User: The target is an HPF/RaiA family ribosome-associated protein from a Saprospiraceae bacterium.

Target sequence: MMTVSIQSVHFDADQKLLNYIESKVQSLSRLLKGHKIHARIVLRLEKVSRIQDKIVEIIVDLPKKTCIAKSINKSFDKALAEALGSLKMQARKHMDKLQNE

Starting nanobody, numbered sequentially: QVQLVESGGGLVQAGGSLRLSCAASRRTLSSYVVAWFRQAPGKEREFVAKISKSGILVTYGDSVKGRFTISRDKGKNTVYLQMDSLKPEDTAVYYCAATTGGFSLSRPSAFAYWGQGTQVTVSS

This is the structural model for those sequences.
């Protein structure tokens, strides 16, 4: 069973964003099914940029490895999608390696 | 209408642990966002933790991050607050609260249903 801790640094994430995050992390849960996984998602706004100022960082602790992905984009939705895609690639490669030895 | 009941409070030494439970009297909590709040004497209620209806998303107050864990049982009948590395500052009445609304808000007014509270006392 996977849980995801959400931290919004100095702002409050709205319900639409939280719904989007909840729906998108299901793909990570399916990839890591059978393992007890705790993920952290940190949402930040970059104070000096208005163009690509939405930052998403995802941290997942796997057996023998911590996977981290960070993306910056115009929206949290896009930043999340990019970071999650990168994280899933790292996690899939690592879990396959553990099983194949 | 749902009636919430907290349990698991008590006296514990600093550095110790307690697990609080919250259940609805006549139904499951599966359709509710559930939160824990606490109130120390002379202070306003403070947000501690909340868990989404699905149990996937969780959020913590800054003062308890890394020490407290909110979770649901598999049947979604009970919500737990595991409190580790307890400090005297954690001494308060702990309240379970629930809403059918969204997960975005952490203020007390966002929650429609409340338990009577359970006392947690952490001695130094």
């Amino acid at each position: 069973m996977m849980t995801v801790s959400i931290q919004s640094v100095h702002f409050d994430a709205d319900q639409k964003l939280l719904n989007y995050i909840e729906s998108k992390v299901q793909s990570l849960s399916r990839l890591l099914k059978g393992h007890k996984i705790h993920a952290r998602i940190v949402l930040r706004l970059e104070k000096v940029s208005r163009i690509q100022d939405k930052i998403v960082e995802i941290i997942v602790d796997l057996p023998k490895k911590t996977c981290i992905a960070k993306s910056i984009n115009k929206s949290f939705d896009k930043a999340l999608a990019e970071a999650l895609g990168s994280l899933k690639m790292q996690a899939r490669k690592h879990m396959d390696k553990l099983q194949n030895e | 209408q749902v009636q919430l009941v907290e349990s698991g409070g008590g006296l514990v030494q600093a550095g110790g642990s307690l697990r609080l439970s919250c259940a609805a009297s006549r139904r499951t909590l599966s359709s509710y966002v559930v939160a824990w709040f606490r109130q120390a004497p002379g202070k306003e209620r403070e947000f501690v933790a909340k868990i989404s209806k699905s149990g996937i998303l969780v959020t913590y107050g800054d003062s308890v991050k890394g020490r407290f864990t909110i979770s649901r049982d598999k049947g979604k009948n009970t919500v737990y607050l595991q409190m580790d590395s307890l400090k005297p500052e954690d001494t308060a009445v702990y309240y379970c609260a629930a809403t059918t609304g969204g997960f975005s808000l952490s203020r007390p007014s966002a929650f429609a249903y409340w338990g009577q509270g359970t006392q947690v006392t952490v001695s130094s």

All structures and binding effects here are computed, not measured.

Does V58I weaken or strengthen the nanobody's association with the target?

Reply: It is predicted to weaken it sharply. In the binder's CDR2, Val58 forms backbone hydrogen bonds with the target's strand residues Val4 and Ile6 and rests against Ser5. With Ile58, no reliable complex emerges. The extra methyl group may fit poorly between the paired strands.

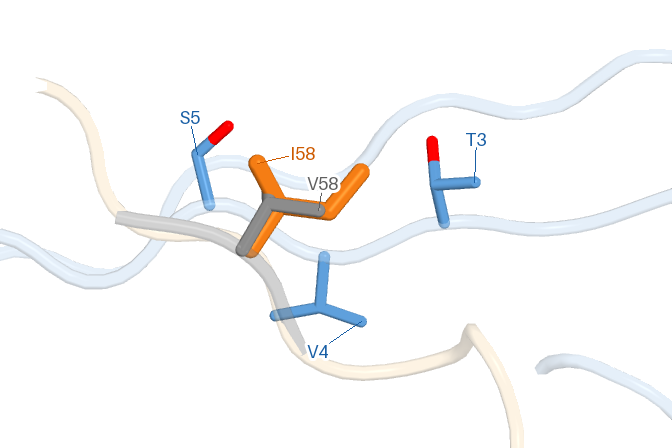
V58I beside target Thr3, Val4 and Ser5, with the old side chain gray, the new one orange and target residues blue. Here and below, any dashes link polar atoms that lie close in one sampled model; the text counts only contacts that most of the models share.

User: Would S52N strengthen the binder's grip?

Reply: No, the modelled grip is far weaker. Ser52 in CDR2 hydrogen-bonds to Glu22 on the target's helix, whereas the Asn52 variant has no dependable pose. Asparagine can also donate hydrogen bonds, but may be too bulky here.

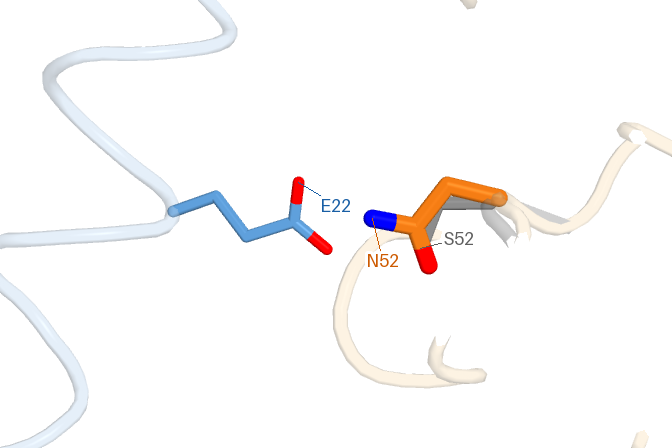
S52N, overlaid on the earlier design's pose, near target Glu22.

User: Does I56W improve binding?

Reply: No, predicted binding is much worse. Ile56 in CDR2 pairs its backbone with target Val4 and leans on Glu22. With tryptophan the binder cannot be placed with confidence, perhaps because the large ring does not suit the space between strand and helix.

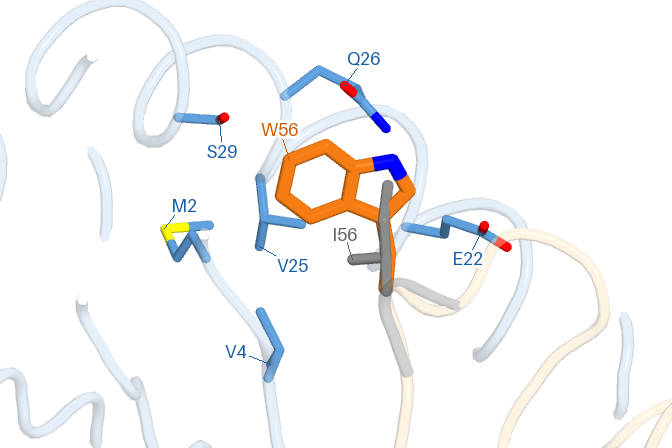
I56W among target Met2, Val4, Glu22 and Val25.

User: Rate L57I plus V58I as positive, negative or null for affinity.

Reply: Strongly negative, by prediction. The binder's Leu57 bridges the target's strand and helix, touching Val4, Ile6, Leu18 and Glu22, while Val58 pairs with the strand. The new design's position is uncertain. V58I does similar damage alone, so this says little about Ile57.

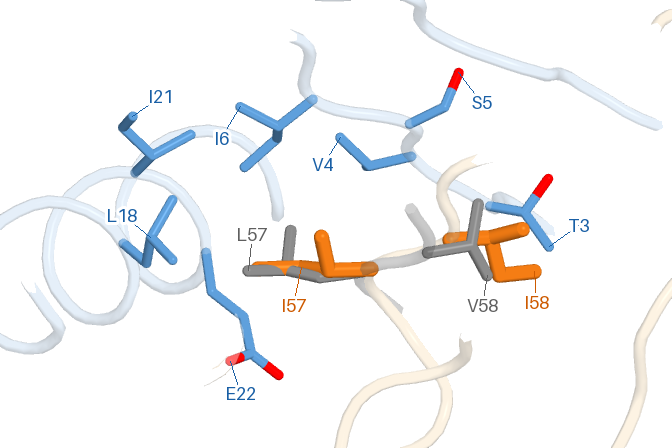
L57I and V58I near target Val4, Ser5, Ile6, Leu18 and Glu22.

User: Is a design with L57F and S104N likely to gain or lose affinity?

Reply: It is expected to lose a great deal. Leu57 occupies a largely hydrophobic patch, and Ser104 in CDR3 sits against target Asp14 and Gln15, hydrogen-bonding to Gln15 through the backbone. No convincing binding mode remains. Both replacements are larger, and either could cause crowding.

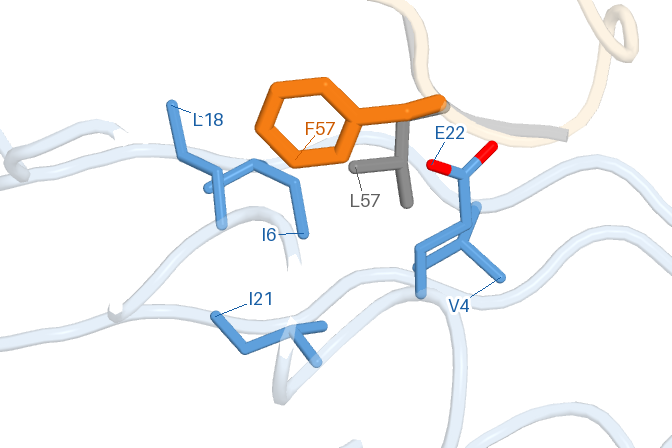
L57F, overlaid on the earlier design's pose, near target Val4, Ile6, Leu18 and Glu22.

User: Should V58L be avoided?

Reply: No, it boosts predicted binding, and this becomes the working design. Leu58 keeps the backbone bonds to target Val4 and Ile6 and extends side-chain contact from Ser5 to Thr3 and Val4. Leucine branches farther from the backbone than valine or isoleucine, which may let it lie better along the strand. The gain comes despite binder Ser52 losing its bond to Glu22 and Leu57 losing touch with Val4.

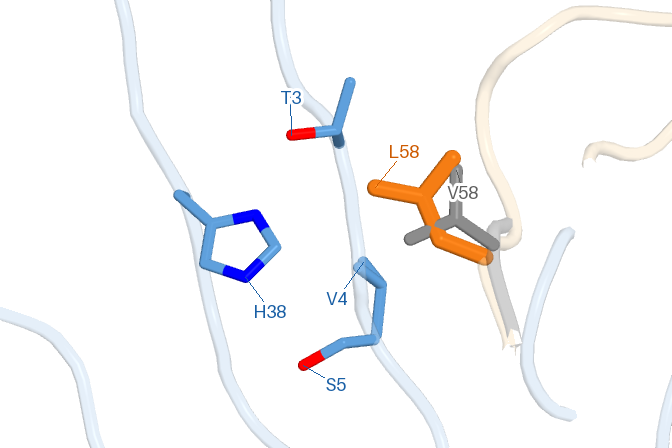
V58L beside target Thr3, Val4, Ser5 and His38.

User: Does adding T59I and L105V weaken or strengthen the association?

Reply: The modelled association strengthens, and both swaps join the working design. In CDR2, Thr59 only grazes target Ile6, whereas Ile59 settles against Leu18, a natural partner for a nonpolar side chain. Position 105 in CDR3 makes no lasting target contact with either residue. That points toward Ile59, but neither swap is tested alone.

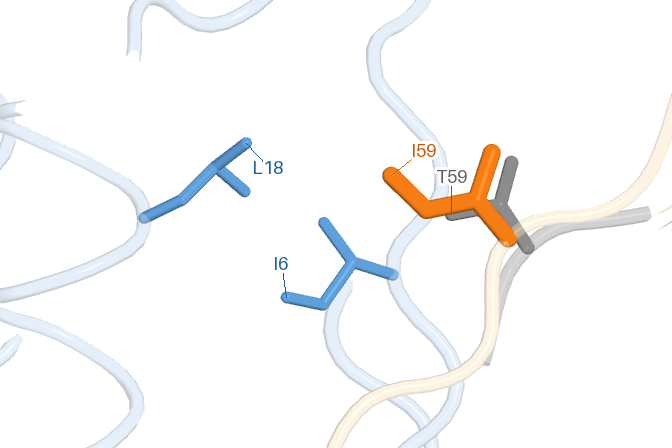
T59I near target Ile6 and Leu18.

User: Would L57G tighten the grip?

Reply: No, the predicted grip weakens greatly. In the working design, Leu57 nestles against target Ile6, Leu18 and Glu22, and the glycine variant finds no trustworthy pose. Removing the side chain probably leaves that patch unfilled and makes CDR2 more flexible.

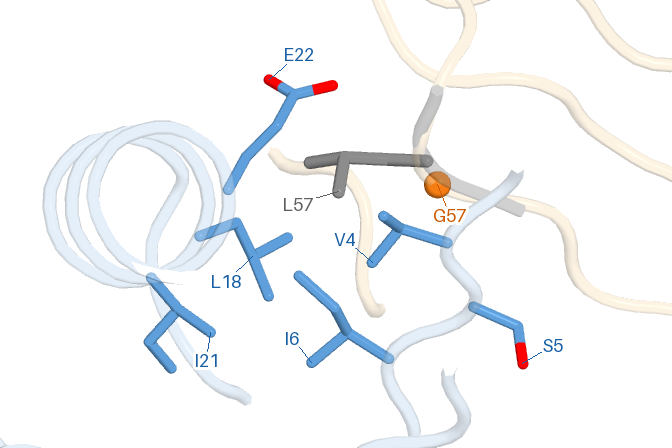
L57G near target Val4, Ile6, Leu18 and Glu22.

User: Does I56W with L58I improve binding?

Reply: No, computed binding falls steeply. Binder Ile56 and Leu58 both pair with the target's strand, and Leu58 also covers Thr3, Val4 and Ser5. The new complex is too uncertain to read. Trp56 and Ile58 are each unfavorable alone in the starting design, so both may contribute.

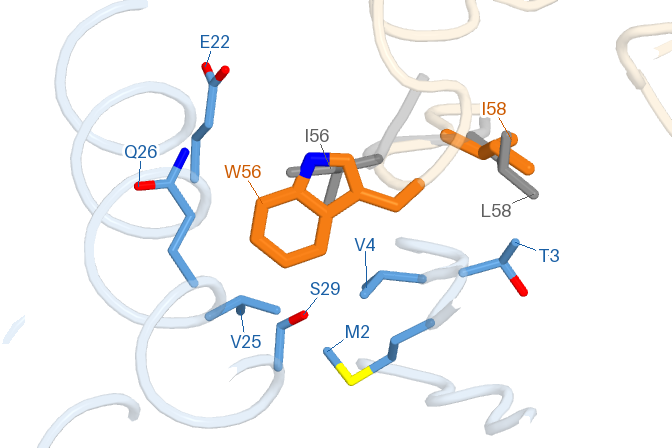
I56W and L58I near target Met2, Thr3, Val4 and Glu22.

User: How do I56E and L57F together rate for affinity?

Reply: Heavily negative, the predictions say. Ile56's backbone bond to target Val4 and Leu57's contacts with Ile6, Leu18 and Glu22 give way to an unresolved arrangement. Glu56 might repel the target's Glu22, and Phe57 might be too large, but their effects cannot be separated.

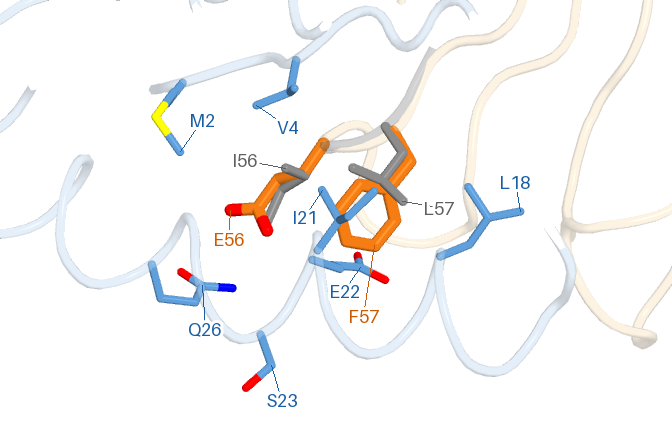
L57F and I56E, overlaid on the earlier design's pose, near target Val4, Leu18 and Glu22.

User: Is I56F with L58I likely to gain or lose affinity?

Reply: A large loss is predicted. Ile56 and Leu58 hold the binder along the target's strand at Val4 and Ile6, and their replacements yield no credible docking. Since isoleucine at 58 is harmful alone, the ring at 56 cannot be judged separately.

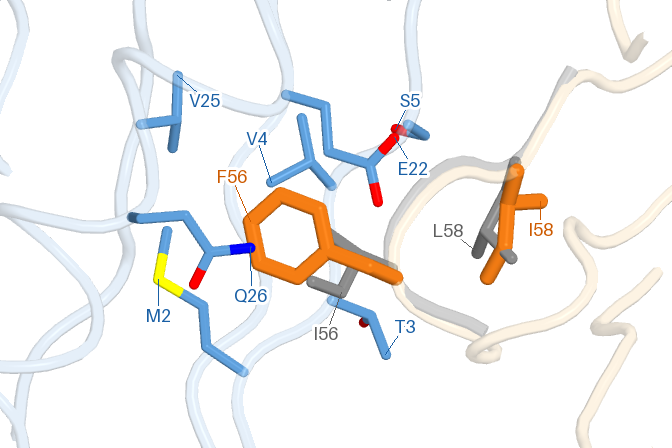
I56F and L58I near target Thr3, Val4, Ser5 and Glu22.

User: Should G102L be avoided?

Reply: No, modelled binding improves, so the working design takes it on. Gly102 in CDR3 hardly reaches target Gln15, while Leu102 presses against it. The neighboring binder residue, Phe103, also gains contact with target Leu18. Leucine probably covers the nonpolar part of the glutamine and may steady the loop.

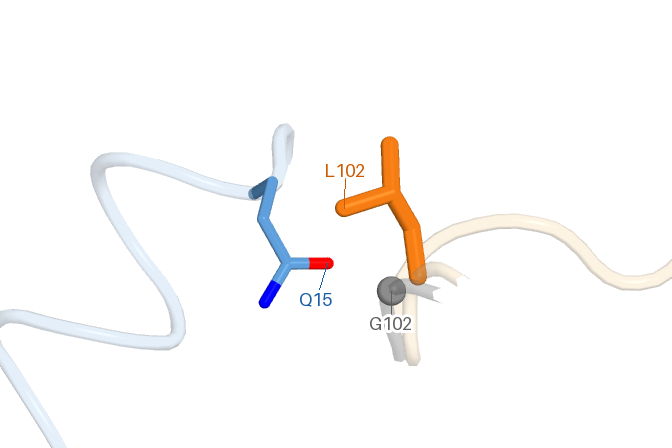
G102L beside target Gln15.

User: Do I56L and I59L together weaken or strengthen the association?

Reply: They weaken it considerably in the prediction. Leu56 keeps the backbone bond to target Val4 but trades Ile56's contact with Glu22 for Met2, Val4 and Val25. At binder position 59, contact shifts from Leu18 to Ile6, and Leu57 also lets go of Leu18. Reduced coverage of Leu18 may outweigh the new contacts, though neither swap can be singled out.

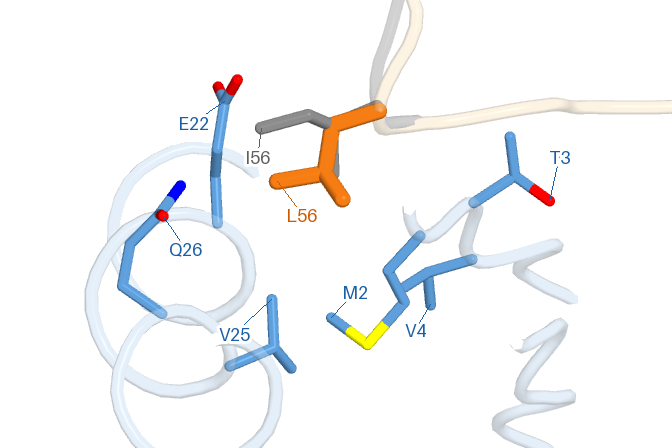
I56L among target Met2, Val4, Glu22 and Val25.

User: Would L57Y give a firmer hold?

Reply: No, the expected hold is much weaker. Leu57 fits among target Val4, Ile6, Leu18 and Glu22, but tyrosine leaves the binder without a well-defined placement. Taken with the glycine result, this suggests a site that needs filling yet has little room for a ring with a polar tip.

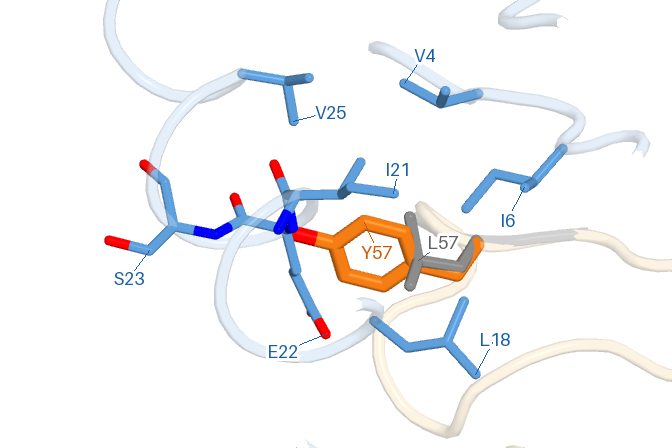
L57Y, overlaid on the earlier design's pose, near target Val4, Ile6, Leu18 and Glu22.

User: Does I56N improve binding?

Reply: No, predicted binding drops substantially. Ile56 bonds to the backbone of target Val4 and lies against Glu22, while Asn56 gives no reliable pose. Asparagine is polar and less inclined to form a strand. Since tryptophan also fares poorly, shape probably matters here as well as hydrophobicity.

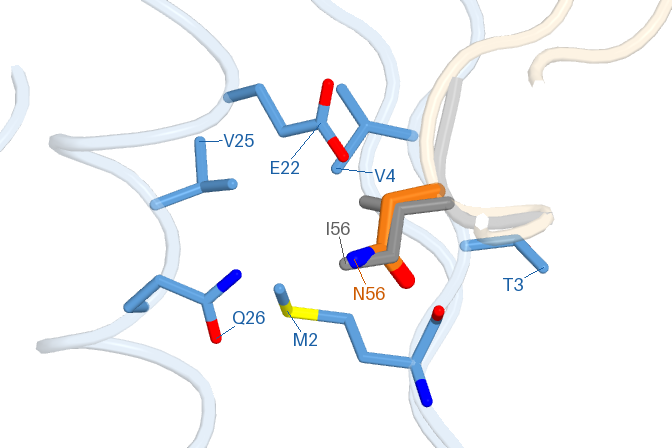
I56N, overlaid on the earlier design's pose, near target Met2, Val4, Glu22 and Val25.

User: Is F103V positive, negative or null for affinity?

Reply: Markedly negative, as computed. Val103 retains the CDR3 backbone hydrogen bond to target Gln15 but loses Phe103's contact with Leu18. Valine is probably too short to reach it.

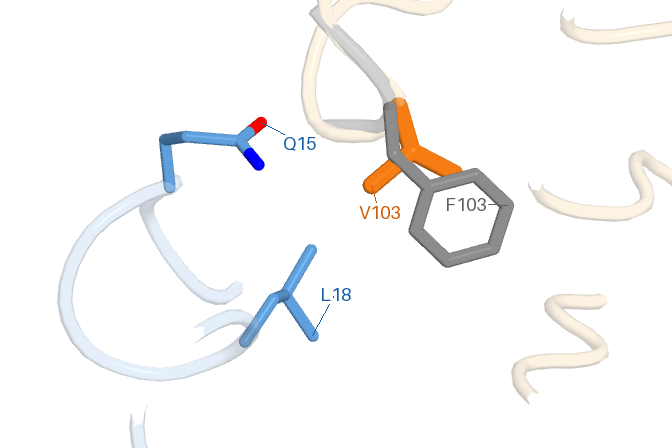
F103V near target Gln15 and Leu18.

User: Which design is best overall?

Reply: The working design, carrying V58L, T59I, G102L and L105V. Its predicted binding is far better than the starting nanobody's, and its interface is modelled with confidence.

Final sequence: QVQLVESGGGLVQAGGSLRLSCAASRRTLSSYVVAWFRQAPGKEREFVAKISKSGILLIYGDSVKGRFTISRDKGKNTVYLQMDSLKPEDTAVYYCAATTGLFSVSRPSAFAYWGQGTQVTVSS

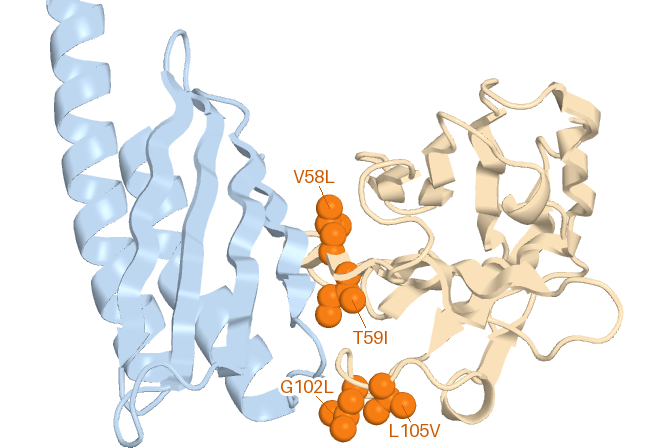
The final complex, with the target pale blue, the binder pale orange and side chains that differ from the start as orange spheres.

User: What does this target want from a binder?

Reply: The predictions favor a CDR2 that pairs with the target's strand, through backbone bonds from binder Ile56 to Val4 and from Leu58 to Val4 and Ile6. Medium-sized aliphatic side chains suit this stretch, and their shape matters: isoleucine at 56, leucine at 57 between strand and helix, and leucine at 58 over Thr3 and Ser5.

They also favor nonpolar cover for target Leu18, supplied by binder Leu57, Ile59 and the ring of Phe103. Target Gln15 takes a leucine at 102 and hydrogen bonds from Phe103 and Ser104. Binder Ser54 hydrogen-bonds to Glu22 and framework Lys65 touches Gln7, though neither is varied.

The substitutions the predictions argue against most directly are asparagine at 52, tryptophan or asparagine at 56, glycine or tyrosine at 57, isoleucine at 58 and valine at 103. The other unfavorable swaps appear only in pairs, so their individual effects remain open.